# A nanobody against UDP-2,3-diacylglucosamine hydrolase

The starting design is a nanobody that rests its three CDR loops on a largely helical surface of UDP-2,3-diacylglucosamine hydrolase from Betaproteobacteria. All structures and outcomes here are computed predictions, not laboratory measurements.

Target: MLTIAGTARFISDLHLRAERPDLTARFAAFLADTAAAKIEALFILGDLFEYWIGDDDLADPFNAQVCKLLRDLADRGTRIYFIAGNRDFLIGGTFAAAAGMRLLSDVETVGAGGTATLLMHGDTVCTDDIPYQEFRRMVRSPDWQRTFLARPLAERRAEVENLRRRSAEAMQGKTAAIMDANNASIREALTAHGCTRLIHGHTHRPGHEVIQLASGNAERWVLSDWDTGRGDALEIDAAGIRRIDLSA

Starting binder: EVQLLESGGGLVQPGGSLRLSCAASGRTLSTAIIGWFRQAPGKGREFVATINWFNGRTYYGDSVKGRFTISRDNSKNTAYLQMNSLRAEDTAVYYCAAFFGPFGSFYDPETYYYWGQGTQVTVSS

Modelled complex:
């Protein structure tokens, strides 16, 4: 089990993209503060990027900019950990090495502030959405990823452009649907890993709640997505866990 | 650029059958998800069926399970929708749609970013 003796910070669902330089600036400021506060570890619980289509896309100037921001933090002594989300699970070893971060499994246990803490992006516990879980299993398989990554980069980039165009058209006058986590799946994950605290993102419903387990109470902390007027981080040290408001 | 060309729509009596075709061109289909949605007047687009080119798996909407079959011909880059035991409520414009992953869901029309022009299927006595 990974153990953090000092202070750890947690973020997710930044959905960084070139069209939102305001979010990139917020990220840069957050990383500068993290370095200044001498934070021992930063955990990124997925969806750092709006879309990641393979490490050869590090050639894109925007992606290189984000990579450099992470590398600068790592060079100043913060250990950076990454759990993939449903938008950036194709991040691999080339990007991780360039950014100075370590790739973690989809579900990870961390000792932080004296508490066994379960980390995940959060999509795996949205088990009521059976079509999504089947799709997730397929696109996370090595054979599928090898086939997709063998396509020319220009073709993969065109897919993202088309998806952004489609999403912009669909979002006119509408609010994006939020995928709900399944409470039984959450209890099962906490019990199976022997944890009394869960931190995750994905649902875009930031909050904190107590969860009843057969063995006693646990707590669930949900990170915010980043957008205009929305955003946060969690911080854990010996004094406990707290939320940092990044919405401004 | 991917182009999708539907064919096979028409008028049919209840209990009858039709076969729709969707010919795809412009790109290798190895990771393609190609499927059918339908839209009746005054309603949103309803998921009908999809086929995953990567592994051949098929998925069906609840209203068509057991009556409709989706299939493919890799040599022609064509998906087929065999519609049997047609009912009046199957009347709609049927759209072929496609995406290439890795983001989205099989059933969500927002995931599909290539669409055909649609073909009318009318089930009437």
């Amino acid at each position: 089990m990974l153990t953090i003796a000092g202070t750890a910070r947690f973020i997710s669902d930044l959905h960084l993209r070139a069209e939102r330089p305001d979010l990139t600036a917020r990220f840069a400021a957050f990383l500068a503060d993290t370095a200044a506060a001498k934070i021992e570890a930063l955990f990124i619980l997925g969806d750092l990027f709006e879309y990641w289509i393979g490490d050869d896309d590090l050639a894109d100037p925007f992606n290189a900019q984000v990579c450099k921001l992470l590398r600068d933090l790592a060079d100043r002594g913060t250990r950076i950990y990454f759990i993939a989300g449903n938008r950036d699970f194709l991040i691999g070893g080339t990007f991780a090495a360039a950014a100075g971060m370590r790739l973690l499994s989809d579900v990870e246990t961390v000792g932080a502030g004296g508490t066994a803490t379960l980390l995940m992006h959060g999509d795996t516990v949205c088990t009521d959405d059976i079509p999504y879980q089947e799709f997730r299993r397929m696109v996370r398989s090595p054979d599928w990823q090898r086939t997709f990554l063998a396509r020319p980069l220009a073709e993969r980039r065109a897919e993202v452009e088309n998806l952004r165009r489609r999403s912009a058209e669909a979002m006119q006058g509408k609010t994006a649907a939020i995928m709900d986590a399944n409470n039984a799946s959450i209890r099962e994950a906490l019990t199976a890993h022997g944890c009394t605290r869960l931190i995750h993102g994905h649902t875009h419903r930031p909050g904190h709640e107590v969860i009843q387990l057969a063995s006693g109470n646990a707590e669930r902390w949900v990170l915010s997505d980043w957008d205009t007027g929305r955003g946060d981080a969690l911080e854990i040290d010996a004094a406990g866990i707290r939320r940092i408001d990044l919405s401004a | 650029e991917v182009q999708l060309l539907e064919s096979g729509g028409g008028l049919v009596q209840p209990g009858g059958s039709l076969r729709l075709s969707c010919a795809a061109s412009g790109r290798t289909l190895s990771t393609a998800i190609i499927g059918w949605f339908r839209q009746a007047p005054g309603k949103g687009r309803e998921f009908v069926a999809t086929i995953n080119w990567f592994n051949g798996r098929t998925y069906y909407g609840d209203s068509v399970k057991g009556r409709f079959t989706i299939s493919r011909d890799n040599s022609k880059n064509t998906a087929y929708l065999q519609m049997n035991s047609l009912r009046a409520e199957d009347t709609a414009v049927y759209y072929c749609a496609a995406f290439f992953g890795p983001f989205g869901s099989f059933y969500d029309p927002e995931t599909y970013y290539y669409w055909g022009q649609g073909t009318q299927v009318t089930v009437s006595s």

Numbering is sequential along each chain, not by an antibody scheme. In CDR3, binder P102 and F103 settle among mostly hydrophobic target side chains, while binder Y113 lies along the helix bearing target E159. CDR1 reaches target W144, T147 and E159, and CDR2 covers target E134 and M138. Each mutant is compared with its parent, the best design so far.

## P102V

Would P102V hurt how this binder sticks? Yes, it is predicted to hurt badly. Proline nestles against target F89, V139, W144 and F148. Valine stops packing against W144, and binder R27 loses its salt bridge to target E159. New hydrogen bonds elsewhere do not compensate, perhaps because proline's ring sets the loop's shape. Proline stays.

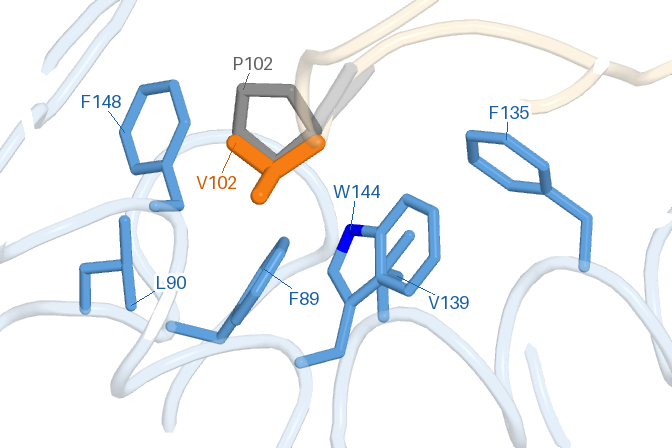
P102V near target F89, V139, W144 and F148, with the old side chain gray, the new one orange and target residues blue. The close-ups each come from a single predicted structure, whose polar contacts are dashed; some don't hold up in repeat predictions, and the text doesn't count them.

## R27K + P102W

Does R27K + P102W weaken binding? Yes, predicted binding falls sharply. In CDR1, lysine preserves arginine's salt bridge to target E159. Tryptophan leaves target V139 and reaches Y51, I53, V160 and L163, while binder F103 loses target I53. The larger ring may crowd its neighbor, but the substitutions are not tested separately. Neither is kept.

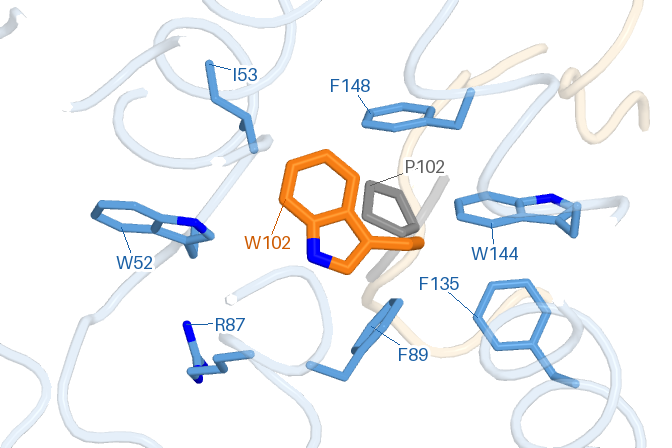
P102W among target I53, F89, W144 and F148.

## P102R

With P102R, does the binder become less sticky? Yes, far less in the prediction. Proline's hydrophobic contacts give way to an arginine that cannot be placed reliably. A long, charged side chain probably suits neither this pocket nor the loop's shape. The parent stands.

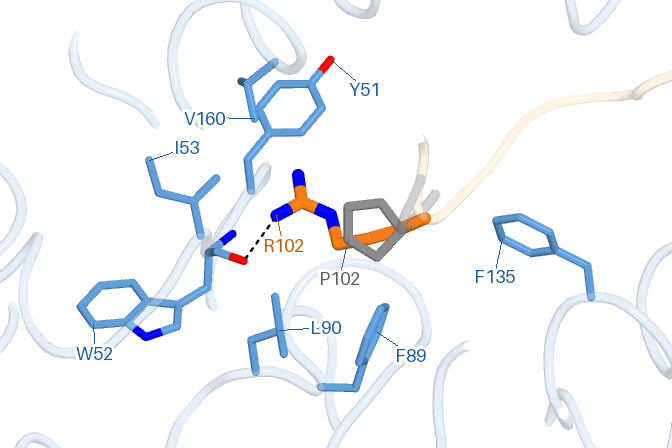
P102R with target Y51, I53, F89 and F135.

## Y113A

Is binding stronger or weaker with Y113A? Stronger, as modelled. Tyrosine hydrogen-bonds to target E159 and lies against N162, L163 and R166. Alanine touches only E159 and L163, but the backbones of binder F100 and G101 now hydrogen-bond to target E159, and binder R27 bonds to the backbone of target E155. Removing the ring may let the loops settle closer. This mutant becomes the parent.

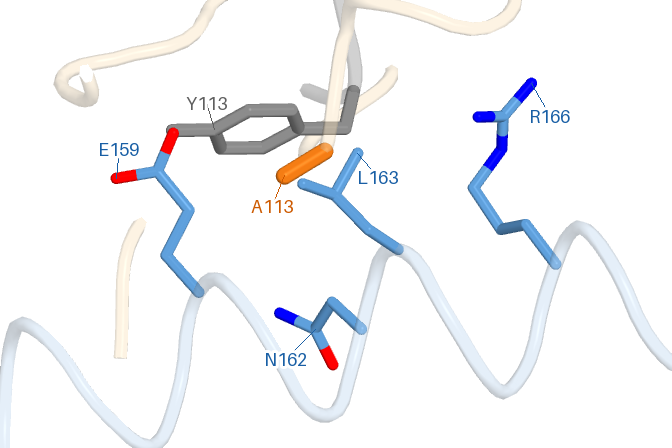
Y113A beside target E159, N162, L163 and R166.

## F103W

F103W makes a better binder than the parent: agree or disagree? Agree, it is predicted to bind better. Tryptophan retains phenylalanine's contacts with target Y51, I53 and R87, adds F148, V160 and L163, and hydrogen-bonds to the R87 backbone. Its larger ring likely fills the pocket more fully, and it offers an NH donor that phenylalanine lacks. F103W is carried forward.

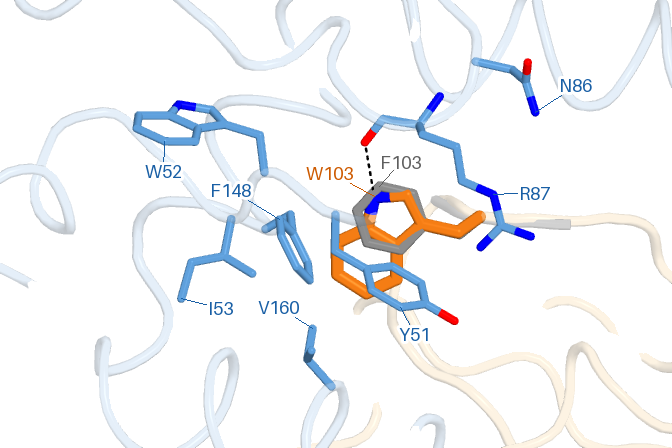
F103W among target Y51, I53, R87, F148 and V160.

## T111L

If we make T111L, do we lose affinity? Yes, computed affinity falls. This CDR3 threonine only grazes target L163, and leucine merely brushes Y51, R87 and L163. Such faint contacts do not explain the loss. Threonine stays.

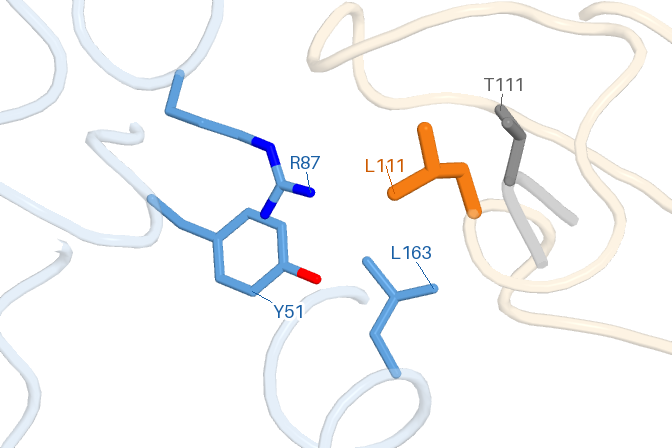
T111L near target Y51, R87 and L163.

## F99R + S105P

Would F99R + S105P hurt the binder's hold? No, it is expected to help. In CDR3, F99 rests against target F135, whereas arginine only skims F135 and E159. Neither residue at 105 makes lasting target contact. Binder W103 gains target E159, and binder Y107 shifts from target P131 to D129. The loop may be better arranged, though neither substitution can take the credit alone. Both join the parent.

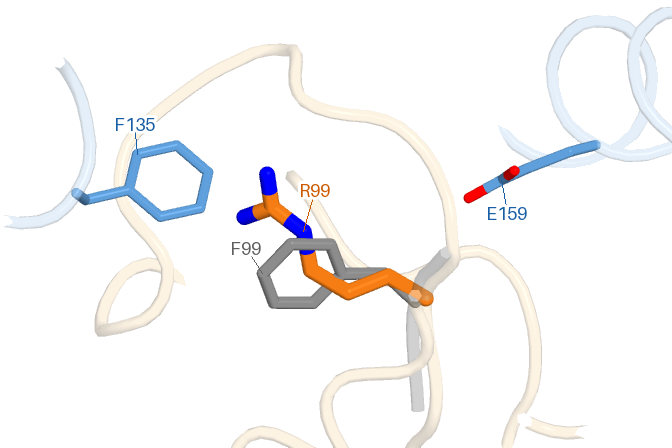
F99R beside target F135 and E159.

## R57K

Does R57K weaken binding? No, predicted binding looks unaffected. Arginine and lysine at this CDR2 position both form a salt bridge with target E134, suggesting that either positive group serves. The parent keeps arginine.

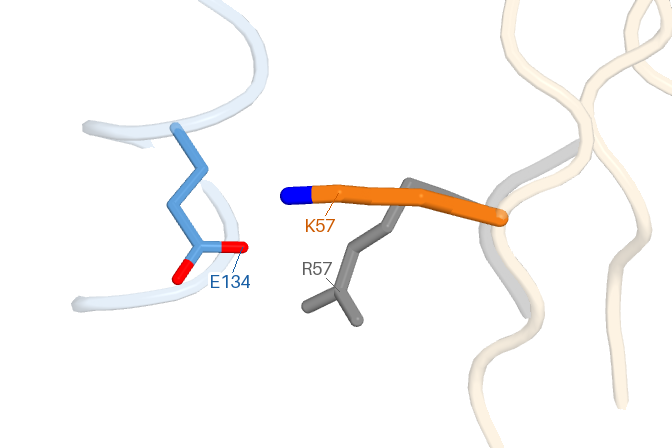
R57K opposite target E134.

## Y114F

Is the Y114F mutant less sticky toward the target? No, it is modelled as about equally sticky. Either ring at this end of CDR3 leans on target E159, so the hydroxyl appears dispensable. The substitution is not adopted.

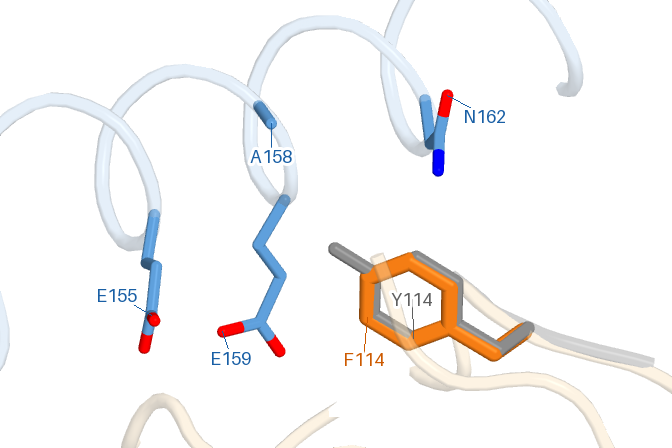
Y114F alongside target E155, A158, E159 and N162.

## R27L + N55F

Which word fits binding with R27L + N55F, stronger or weaker? Weaker, by a large predicted margin. Although near the like charge of target R151, binder R27 rests on target E155 and hydrogen-bonds to its backbone. Leucine finds no stable contact. In CDR2, N55 grazes target M138, while phenylalanine has no steady partner.

Binder T31 also trades its packing on target W144, T147 and F148 for a hydrogen bond to R151. CDR1 may have lost an anchor, but either substitution could contribute. Both are dropped.

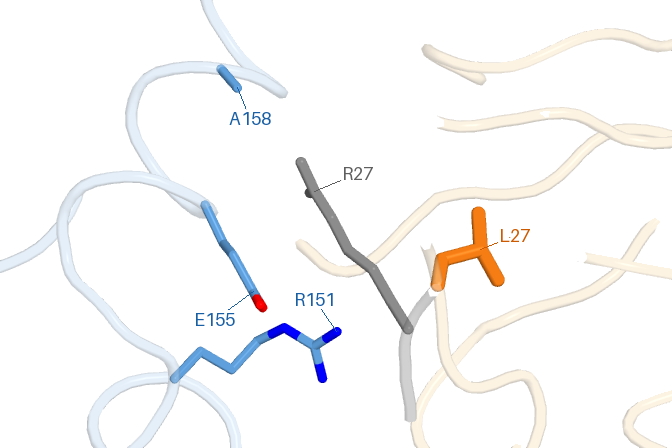
R27L near target R151, E155 and A158.

## P105D + A113Y

P105D + A113Y improves on the parent: agree or disagree? Disagree, it is predicted to bind worse. Aspartate, like proline, has no settled target contact. Tyrosine meets target N162 and R166 in place of alanine's E159 and L163. Binder E110 gains a salt bridge to target R166, but binder Y107 and Y114 lose target D129 and E159, respectively. Restored bulk, lost rigidity or both may shift CDR3. The parent is unchanged.

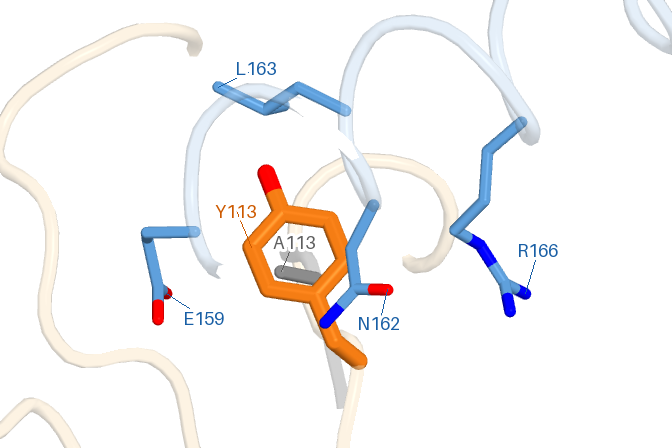
A113Y beside target E159, N162, L163 and R166.

## N52L

Do we lose affinity with N52L? No, computed affinity holds about level. Asparagine and leucine both sit against target M138, so this CDR2 contact may depend more on size than polarity. Asparagine is retained.

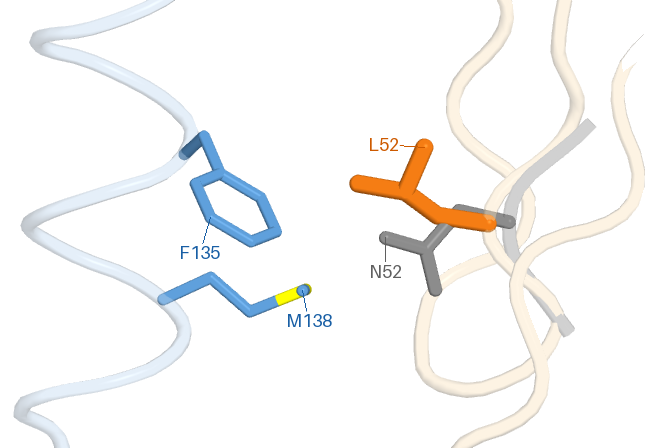
N52L near target F135 and M138.

## T111S

Would T111S hurt how the binder sticks? No, the prediction shows no real effect. Serine, like threonine, only brushes target L163. Given leucine's poorer result, a small polar residue seems to suit this position. The parent keeps threonine.

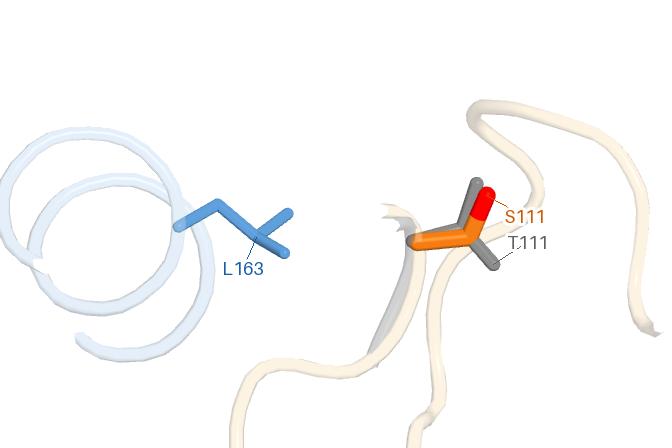
T111S next to target L163.

## R57F + G104A

Does R57F + G104A weaken binding? Yes, it is predicted to. Phenylalanine lies against target E134 but cannot form arginine's salt bridge. In CDR3, glycine's faint contact with target F135 becomes alanine's faint contact with L163. Despite gains elsewhere, binder Y107 loses target D129 and binder A113 loses target E159. Lost charge or reduced backbone freedom could be responsible. Neither substitution is kept.

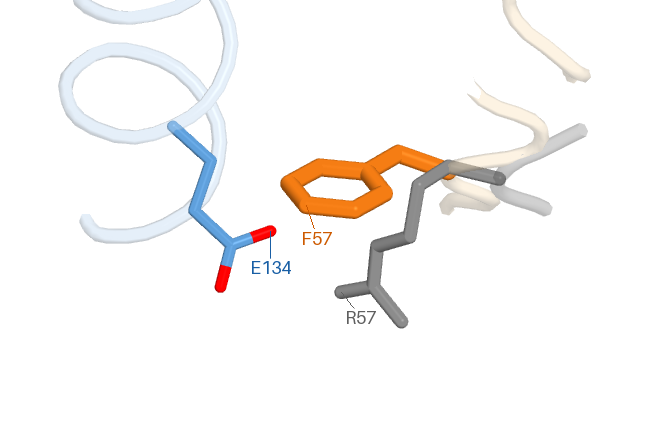
R57F opposite target E134.

## T31V

With T31V, does the binder become less sticky? No, it is expected to stick about as well. The similarly shaped threonine and valine both fit against target W144, T147 and F148, suggesting that shape matters more here than the hydroxyl. The parent stands.

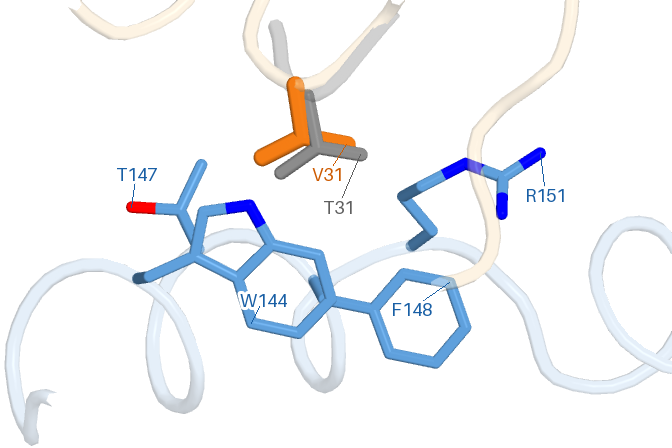
T31V against target W144, T147, F148 and R151.

## The final design: F99R + F103W + S105P + Y113A

The best design overall carries these four CDR3 substitutions. It is predicted to bind far better than the starting design, and its interface is modelled with confidence.

Final binder: EVQLLESGGGLVQPGGSLRLSCAASGRTLSTAIIGWFRQAPGKGREFVATINWFNGRTYYGDSVKGRFTISRDNSKNTAYLQMNSLRAEDTAVYYCAARFGPWGPFYDPETYAYWGQGTQVTVSS

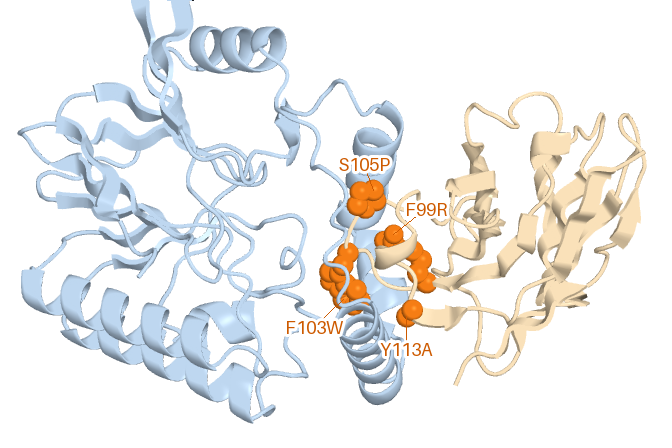
The whole final complex, with the target pale blue, the binder pale orange and the side chains changed from the start as orange spheres.

## What this target wants from a binder

The predictions favor a CDR3 that places proline at 102 against target F89, V139 and W144, and tryptophan at 103 among target Y51, I53, F148 and V160, with a hydrogen bond to the R87 backbone. They also favor a small side chain at 113, which appears to let the backbone of binder F100 and G101 reach target E159. Arginine at 99 and proline at 105 are supported as a pair.

Around this core, binder aromatics F54, F106, Y107 and Y114 cover target W144, F135, D129 and E159, respectively. Keeping arginine at binder 27 and a positive charge at 57 looks prudent, though the losses there come from double mutants. The predictions tolerate threonine or valine at 31, asparagine or leucine at 52, threonine or serine at 111, and tyrosine or phenylalanine at 114.

They argue against replacing binder P102, restoring tyrosine at 113 or placing leucine at 111. Extra bulk seems to pay where a pocket can receive it, as at 103, while along the helix bearing target E159 the predictions favor leaving room for the binder's backbone.